Substitutions in a minibinder against a plant dehydrogenase-like protein

The target is a 3-hydroxyisobutyrate dehydrogenase-like NAD-binding domain-containing protein from Mesangiospermae, possibly a single domain of it: MNVGNGAAMKLVVNMMMGSMMATLAEGLLLSEKVGLDPNVLVEVLSQGAISAPMYSMKGPSMIKSAYPTAFPLKHQQKDMRLALGLAESVSQPTPIAAAANELYKVAKARGLSDDDFSAVIESLRAKLGSS

The starting design is a minibinder of 94 residues: SEGFEQVVRFLASQMSPEAQRVFKEALGEVLRIVDENPGLDEDEVLELFRAGMLAVKNDPAFSRHDKSWAFANLWMEFNKVVYAAMEAAGLDDN

Computed backbone of the complex, before any changes:
């Protein structure tokens, strides 16, 4: 793939952003399962060395299971796929992004393509009462 | 536009009033140039957003916290512009 500098930068940054959302989703769900308050997790993240506006923006949405669209999940999944293709073209391993992309693909299969990409957390939830 | 006002309202809860003012000016200028120049390619659009980010970086009224939020929002707006242009050109394969 022959991609200009702006396009390559977008793919790399969005690959990292998408991977960050997968990590946040895992952290929130693990916190809930072990009896921690997920709102406290978001607060702890916001005040520490790994704080990021994306965690503060998307954590509350994930906790509420509400995904008003700021960046459609389908576009984030497309950028993950393109970033993996770019990585392949230069023989760069990106295993974390590859795993995150599988979650975005599951979310698309669940009908969440037009929801915000934070809906990726739904790929990690049990599918109760499958609609 | 509606998208611009949505970004501004979100920022009101995240940044100081002076930082919000500077951010609004930077984002508004970038969006105006993009709207007036439909032939810009993705690299050219990124350069406009980078100039907006540089303006935020160089403004002494911005705390480190304010800069971090402003950059995150500028990046999201860049993504929206790029995807809208791809859809208009028929390059979206979704």

The site spans a target helix running from Gly6 to Met17, a patch around Pro53 and Met57, and a stretch that includes Phe71 and His75. The binder's fourth helix lies across it, presenting Trp69, Trp75, Met76, Asn79 and Tyr83, among others. Its third helix meets the target near Gly6, and its first reaches target Met57. The structures here are computed, and every effect on binding comes from a calculation on the modelled interface, not from an experiment. Each step alters the best design so far, called the incumbent.

What happens when E42K and D43E are made together? The variant is a poorer predicted binder than the start. In the binder's third helix, Glu42 rests against target Ala7, while Asp43 contacts target Gly4 and hydrogen bonds to the backbone of Gly6. The variant cannot be placed reliably on the target, so its contacts are unknown. The reversed charge, the longer acid or both could be responsible.

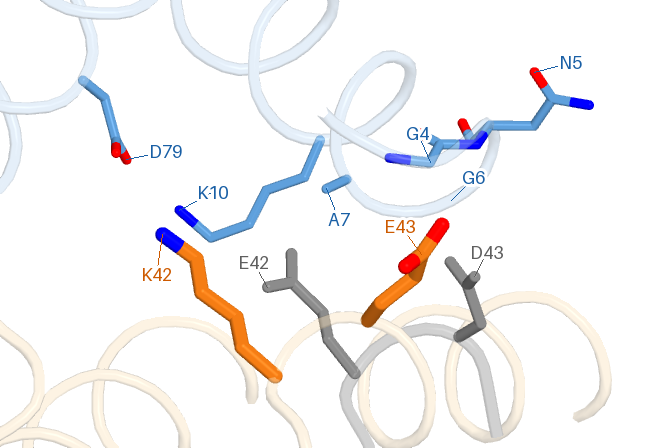
E42K and D43E are shown with old side chains in gray, new ones in orange, and target residues, including Gly4, Gly6, Ala7 and Lys10, in blue. Each close-up shows one of several predicted models, with close polar atoms joined by dashes; only those that persist from model to model count as bonds in the text.

How does W75Y fare? It is a far poorer predicted binder. Binder Trp75, in the fourth helix, lies against target Lys10 and Val13 and hydrogen bonds to Asn14. With tyrosine, no dependable arrangement of the complex emerges. The larger indole ring probably combines nonpolar coverage and a well-placed hydrogen bond donor in a way that tyrosine cannot.

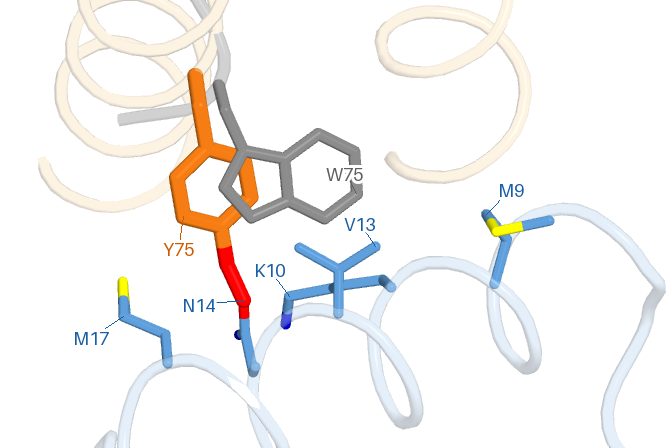
W75Y is shown beside target Lys10, Val13 and Asn14.

What does E42D do? Predicted binding is about the same, and the start remains the incumbent. The shorter acid gives up the contact with target Ala7, and elsewhere binder Glu87 loses its hydrogen bond to target His75. Neither contact seems to be essential here.

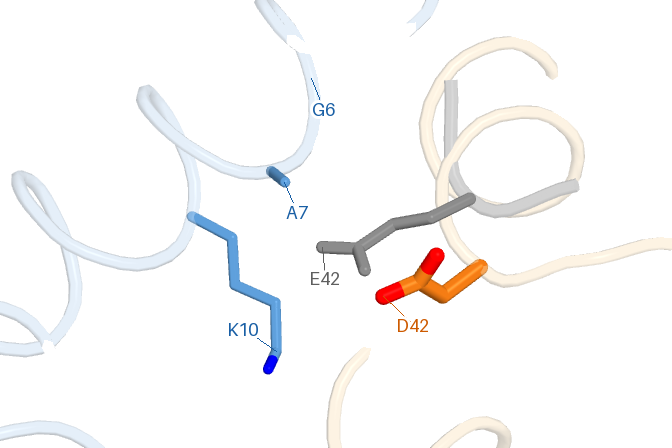
E42D appears with target Gly6, Ala7 and Lys10.

What is the effect of N79T? The result is a poorer predicted binder. From the fourth helix, binder Asn79 hydrogen bonds to target Asn14 and leans on Phe71. The threonine variant yields no trustworthy model of the complex, but its shorter, branched side chain may be unable to reach both partners.

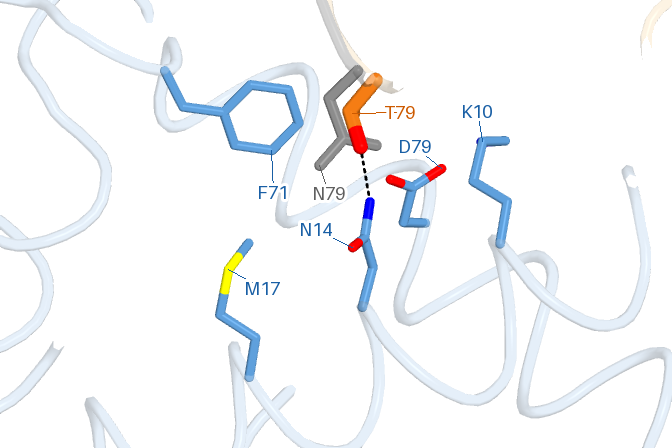
N79T is shown among target Lys10, Asn14, Met17 and Phe71.

What follows from V7D? This is a far better predicted binder, and it becomes the incumbent. Val7, in the binder's first helix, has no consistent contact with the target. Asp7 forms a salt bridge with target Lys58 and fits against Met57 and Ala70, although it also comes near the like charge of target Asp116. Binder Phe4 gains a contact with target Ala70, and binder Met76 trades target Phe71 for Met57. The charge pair plausibly anchors the first helix well enough to outweigh any repulsion.

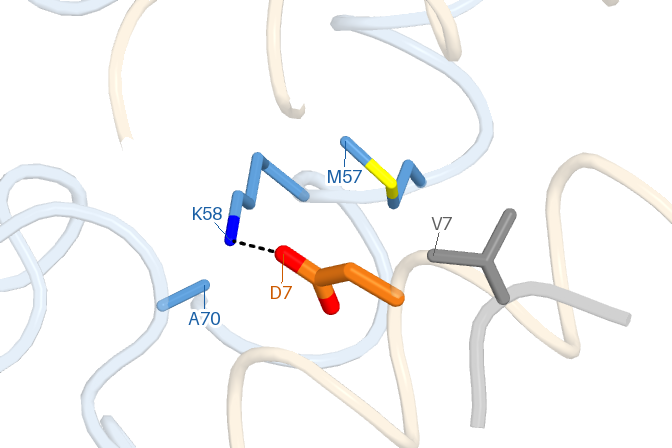
V7D is shown with target Met57, Lys58 and Ala70, the old binder laid onto the new pose.

How do S1Q and W75T behave as a pair? They give a far poorer predicted binder than the V7D incumbent. Binder Ser1 hydrogen bonds to the backbone of target Thr69, whereas Gln1 only rests against that residue. Binder Thr75 just grazes target Asn14, without the tryptophan's hydrogen bond or its packing on Lys10 and Val13. Binder Glu42 and Asp43 also lose contacts. The W75Y result makes the missing tryptophan the likelier cause, though this step does not separate the two substitutions.

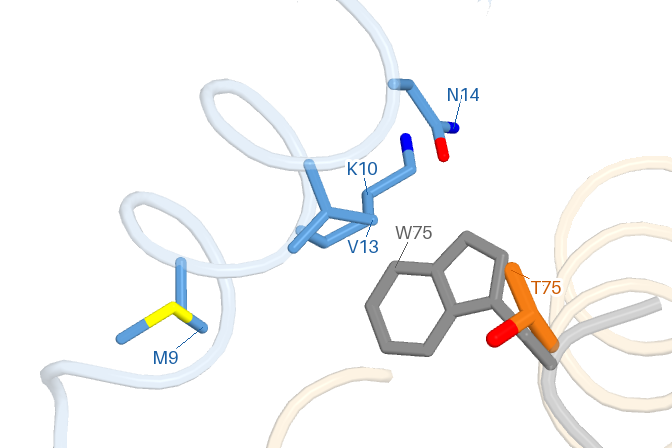
W75T is drawn with target Met9, Lys10, Val13 and Asn14.

What about D93Q? The variant is neither a better nor a poorer predicted binder, and it is not kept. Asp93, in the binder's tail, forms a salt bridge with target Arg81, while glutamine finds no lasting partner. Binder Asp43 also slips off target Gly4. A charge pair on a flexible tail may be worth little, since water competes for both partners.

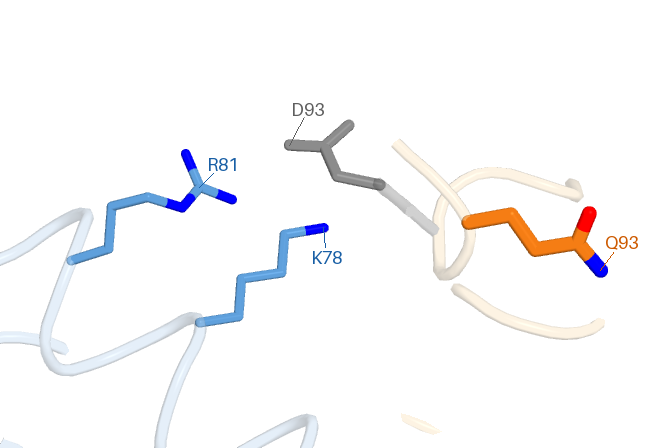
D93Q appears near target Lys78 and Arg81.

How does the design respond to G3Y? It becomes a far poorer predicted binder. Gly3, early in the binder's first helix, skims the target loop of Pro68, Thr69 and Ala70. Tyrosine settles on Pro68, but binder Ser1 and Phe4 lose their hydrogen bonds to the Thr69 backbone, and binder Asp7 leaves target Met57. Binder Met76 regains target Phe71 without rescuing the result. A side chain at position 3 seems to hold the binder's backbone away from the loop.

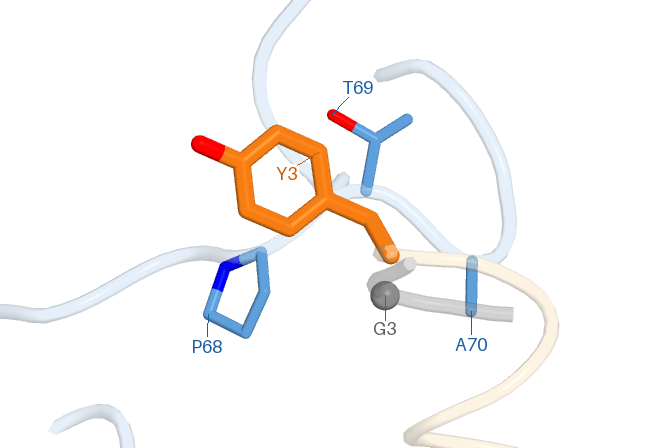
G3Y is shown against target Pro68, Thr69 and Ala70.

What does S1A change? It gives a comparable predicted binder, so Ser1 stays. Alanine has no hydroxyl to offer the backbone of target Thr69, and the salt bridge from binder Asp93 to target Arg81 also goes. Binder Gly3, however, gains a backbone hydrogen bond with Thr69, which may compensate.

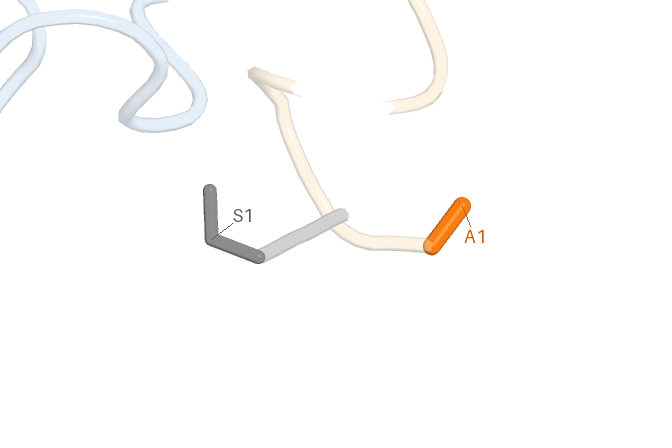
S1A is shown with the old binder laid onto the new pose and no target residue close enough to draw.

And what of G3S? It makes a far poorer predicted binder. Where glycine only brushes the target loop, serine contacts Pro68 and hydrogen bonds to its backbone. Yet the backbone hydrogen bond between binder Phe4 and target Thr69 disappears again. Even a small side chain appears to disturb this close approach, and the new bond does not make up for it.

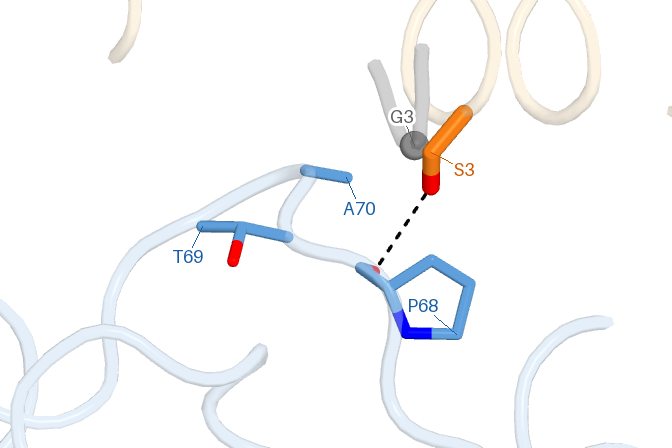
G3S is drawn beside target Pro68, Thr69 and Ala70.

How does L46F turn out? The variant is a better predicted binder and takes over as the incumbent, now carrying V7D and L46F. In the binder's third helix, leucine and phenylalanine both sit against target Gly6 and Met9, so no new partner explains the gain. The broad, flat ring may cover the surface over the glycine more fully.

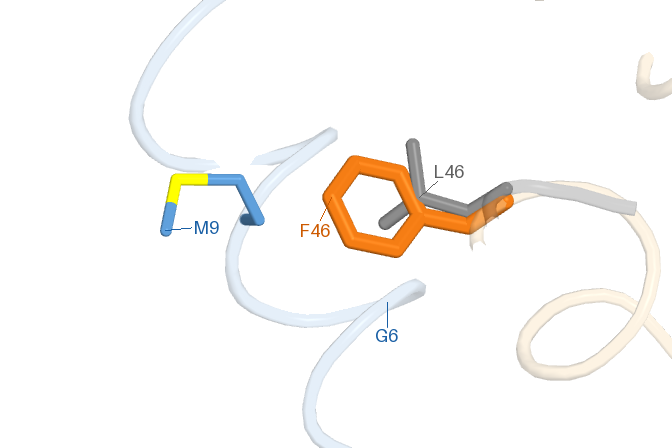
L46F appears with target Gly6 and Met9.

What comes of Q6E? Predicted binding is essentially unchanged, and the incumbent stands. Position 6 in the binder's first helix makes only glancing contact with target Pro68 as either glutamine or glutamate. The added charge has no evident partner.

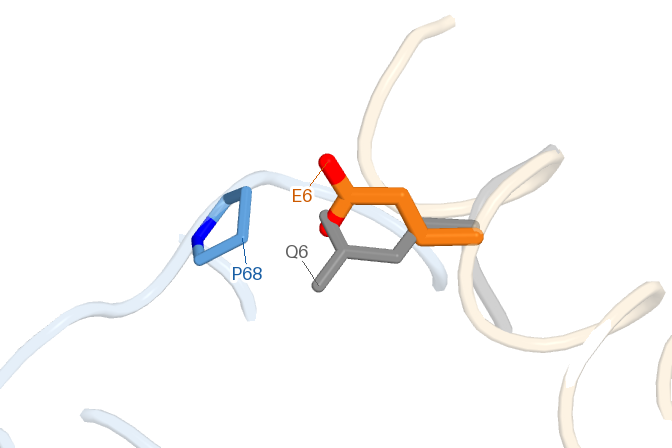
Q6E is shown next to target Pro68.

Where does M86E leave the design? It is about as good a predicted binder as before, and Met86 is retained. That methionine, in the binder's fourth helix, lightly touches target His75 and Lys78, while glutamate makes a salt bridge with Lys78. The cost of taking water away from the two charges may cancel their attraction.

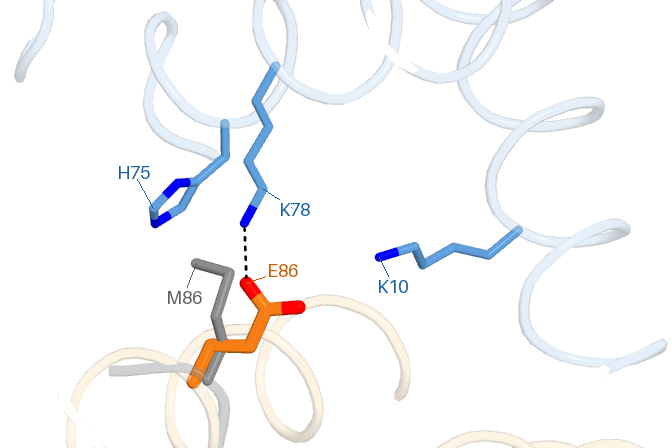
M86E is drawn with target Lys10, His75 and Lys78.

What happens with L11F? It gives a similar predicted binder and is not carried forward. Either side chain in the binder's first helix lies on target Met57, but with phenylalanine present, binder Met76 loses its own contact there. The larger ring may simply replace packing that a neighbor already supplies.

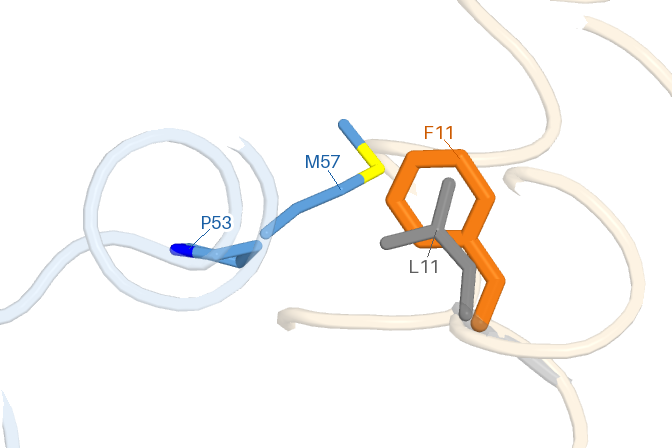
L11F appears beside target Pro53 and Met57.

How does Y83S compare? Predicted binding stays roughly level, and the incumbent keeps its tyrosine. In the binder's fourth helix, Tyr83 hydrogen bonds to target Lys10 and Asp79 and nestles against Phe71, His75 and Asp79. Serine offers only a hydrogen bond to target His75. Elsewhere, binder Asp92 gains a salt bridge with target Lys74, and binder Glu42 stops packing against target Lys10. The contacts do not readily explain why losing the ring costs so little.

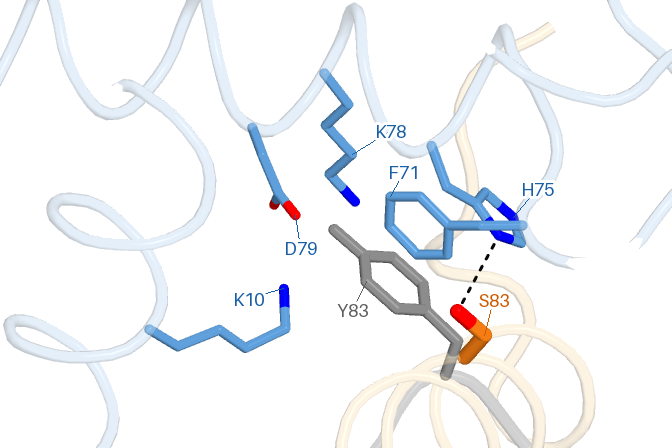
Y83S is shown among target Lys10, Phe71, His75 and Asp79.

What does G3N bring? The outcome is a far poorer predicted binder. Asparagine replaces the glycine's light touch on the target loop with packing against Pro68. As with tyrosine, binder Ser1 and Phe4 lose their hydrogen bonds to target Thr69, and binder Asp7 parts from target Met57. New contacts from binder Met76 to target Phe71 and binder Tyr83 to target Lys10 do not offset this. The pattern suggests that the backbone pairing leaves no room for a side chain at position 3.

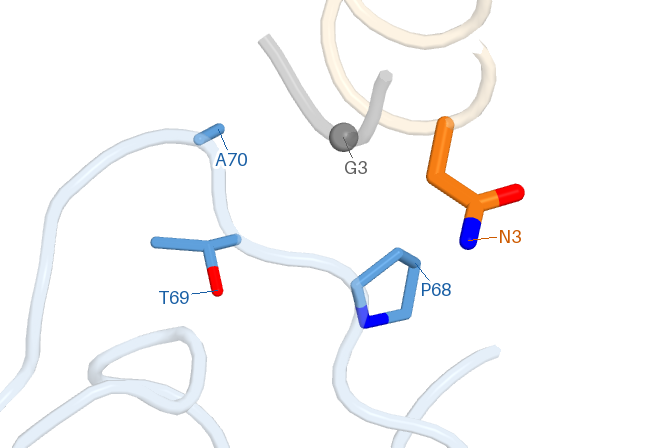
G3N is shown facing target Pro68, Thr69 and Ala70.

What do A26I and E77N do together? They make a better predicted binder, which becomes the incumbent. Neither position 26 in the binder's second helix nor position 77 in its fourth keeps up any contact with the target, before or after, so the contacts leave the gain unexplained. An effect on the binder's own fold is possible, and neither substitution can be credited alone.

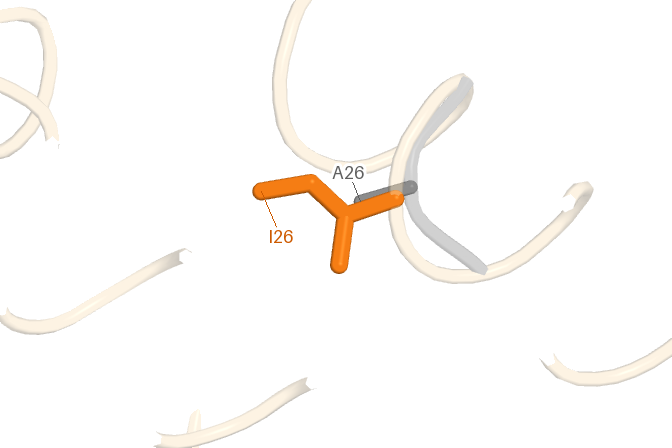
A26I is shown with no target residue near enough to draw.

The best design overall carries V7D, A26I, L46F and E77N, and is a far better predicted binder than the start, with a confidently modelled interface: SEGFEQDVRFLASQMSPEAQRVFKEILGEVLRIVDENPGLDEDEVFELFRAGMLAVKNDPAFSRHDKSWAFANLWMNFNKVVYAAMEAAGLDDN

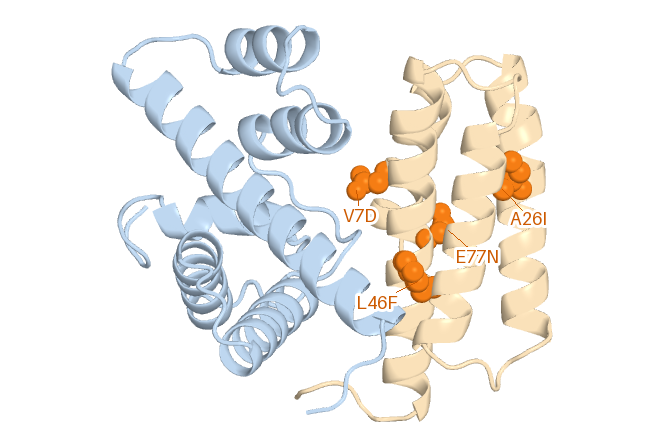
The whole final complex is shown with the target in pale blue, the binder in pale orange, and side chains that differ from the start as orange spheres.

What, then, does this target want from a binder? In the binder's fourth helix, the predictions favor tryptophan at 75 and asparagine at 79, each hydrogen bonding to target Asn14 while packing against nearby side chains. In the first helix they favor aspartate at 7, paired with target Lys58, and glycine at 3, which appears to let the binder's backbone meet that of target Thr69. In the third helix they prefer phenylalanine to leucine at 46, over target Gly6 and Met9. Isoleucine at 26 and asparagine at 77 are favored as a pair, for reasons that remain unclear.

The predictions argue against adding a side chain at binder position 3, replacing Trp75 or Asn79 with the smaller residues tried, and combining E42K with D43E. They are indifferent to the single substitutions tried at binder positions 1, 6, 11, 42, 83, 86 and 93, even when a salt bridge or hydrogen bond comes or goes. Above all, they disfavor new side-chain contacts that come at the expense of the backbone pairing with target Thr69.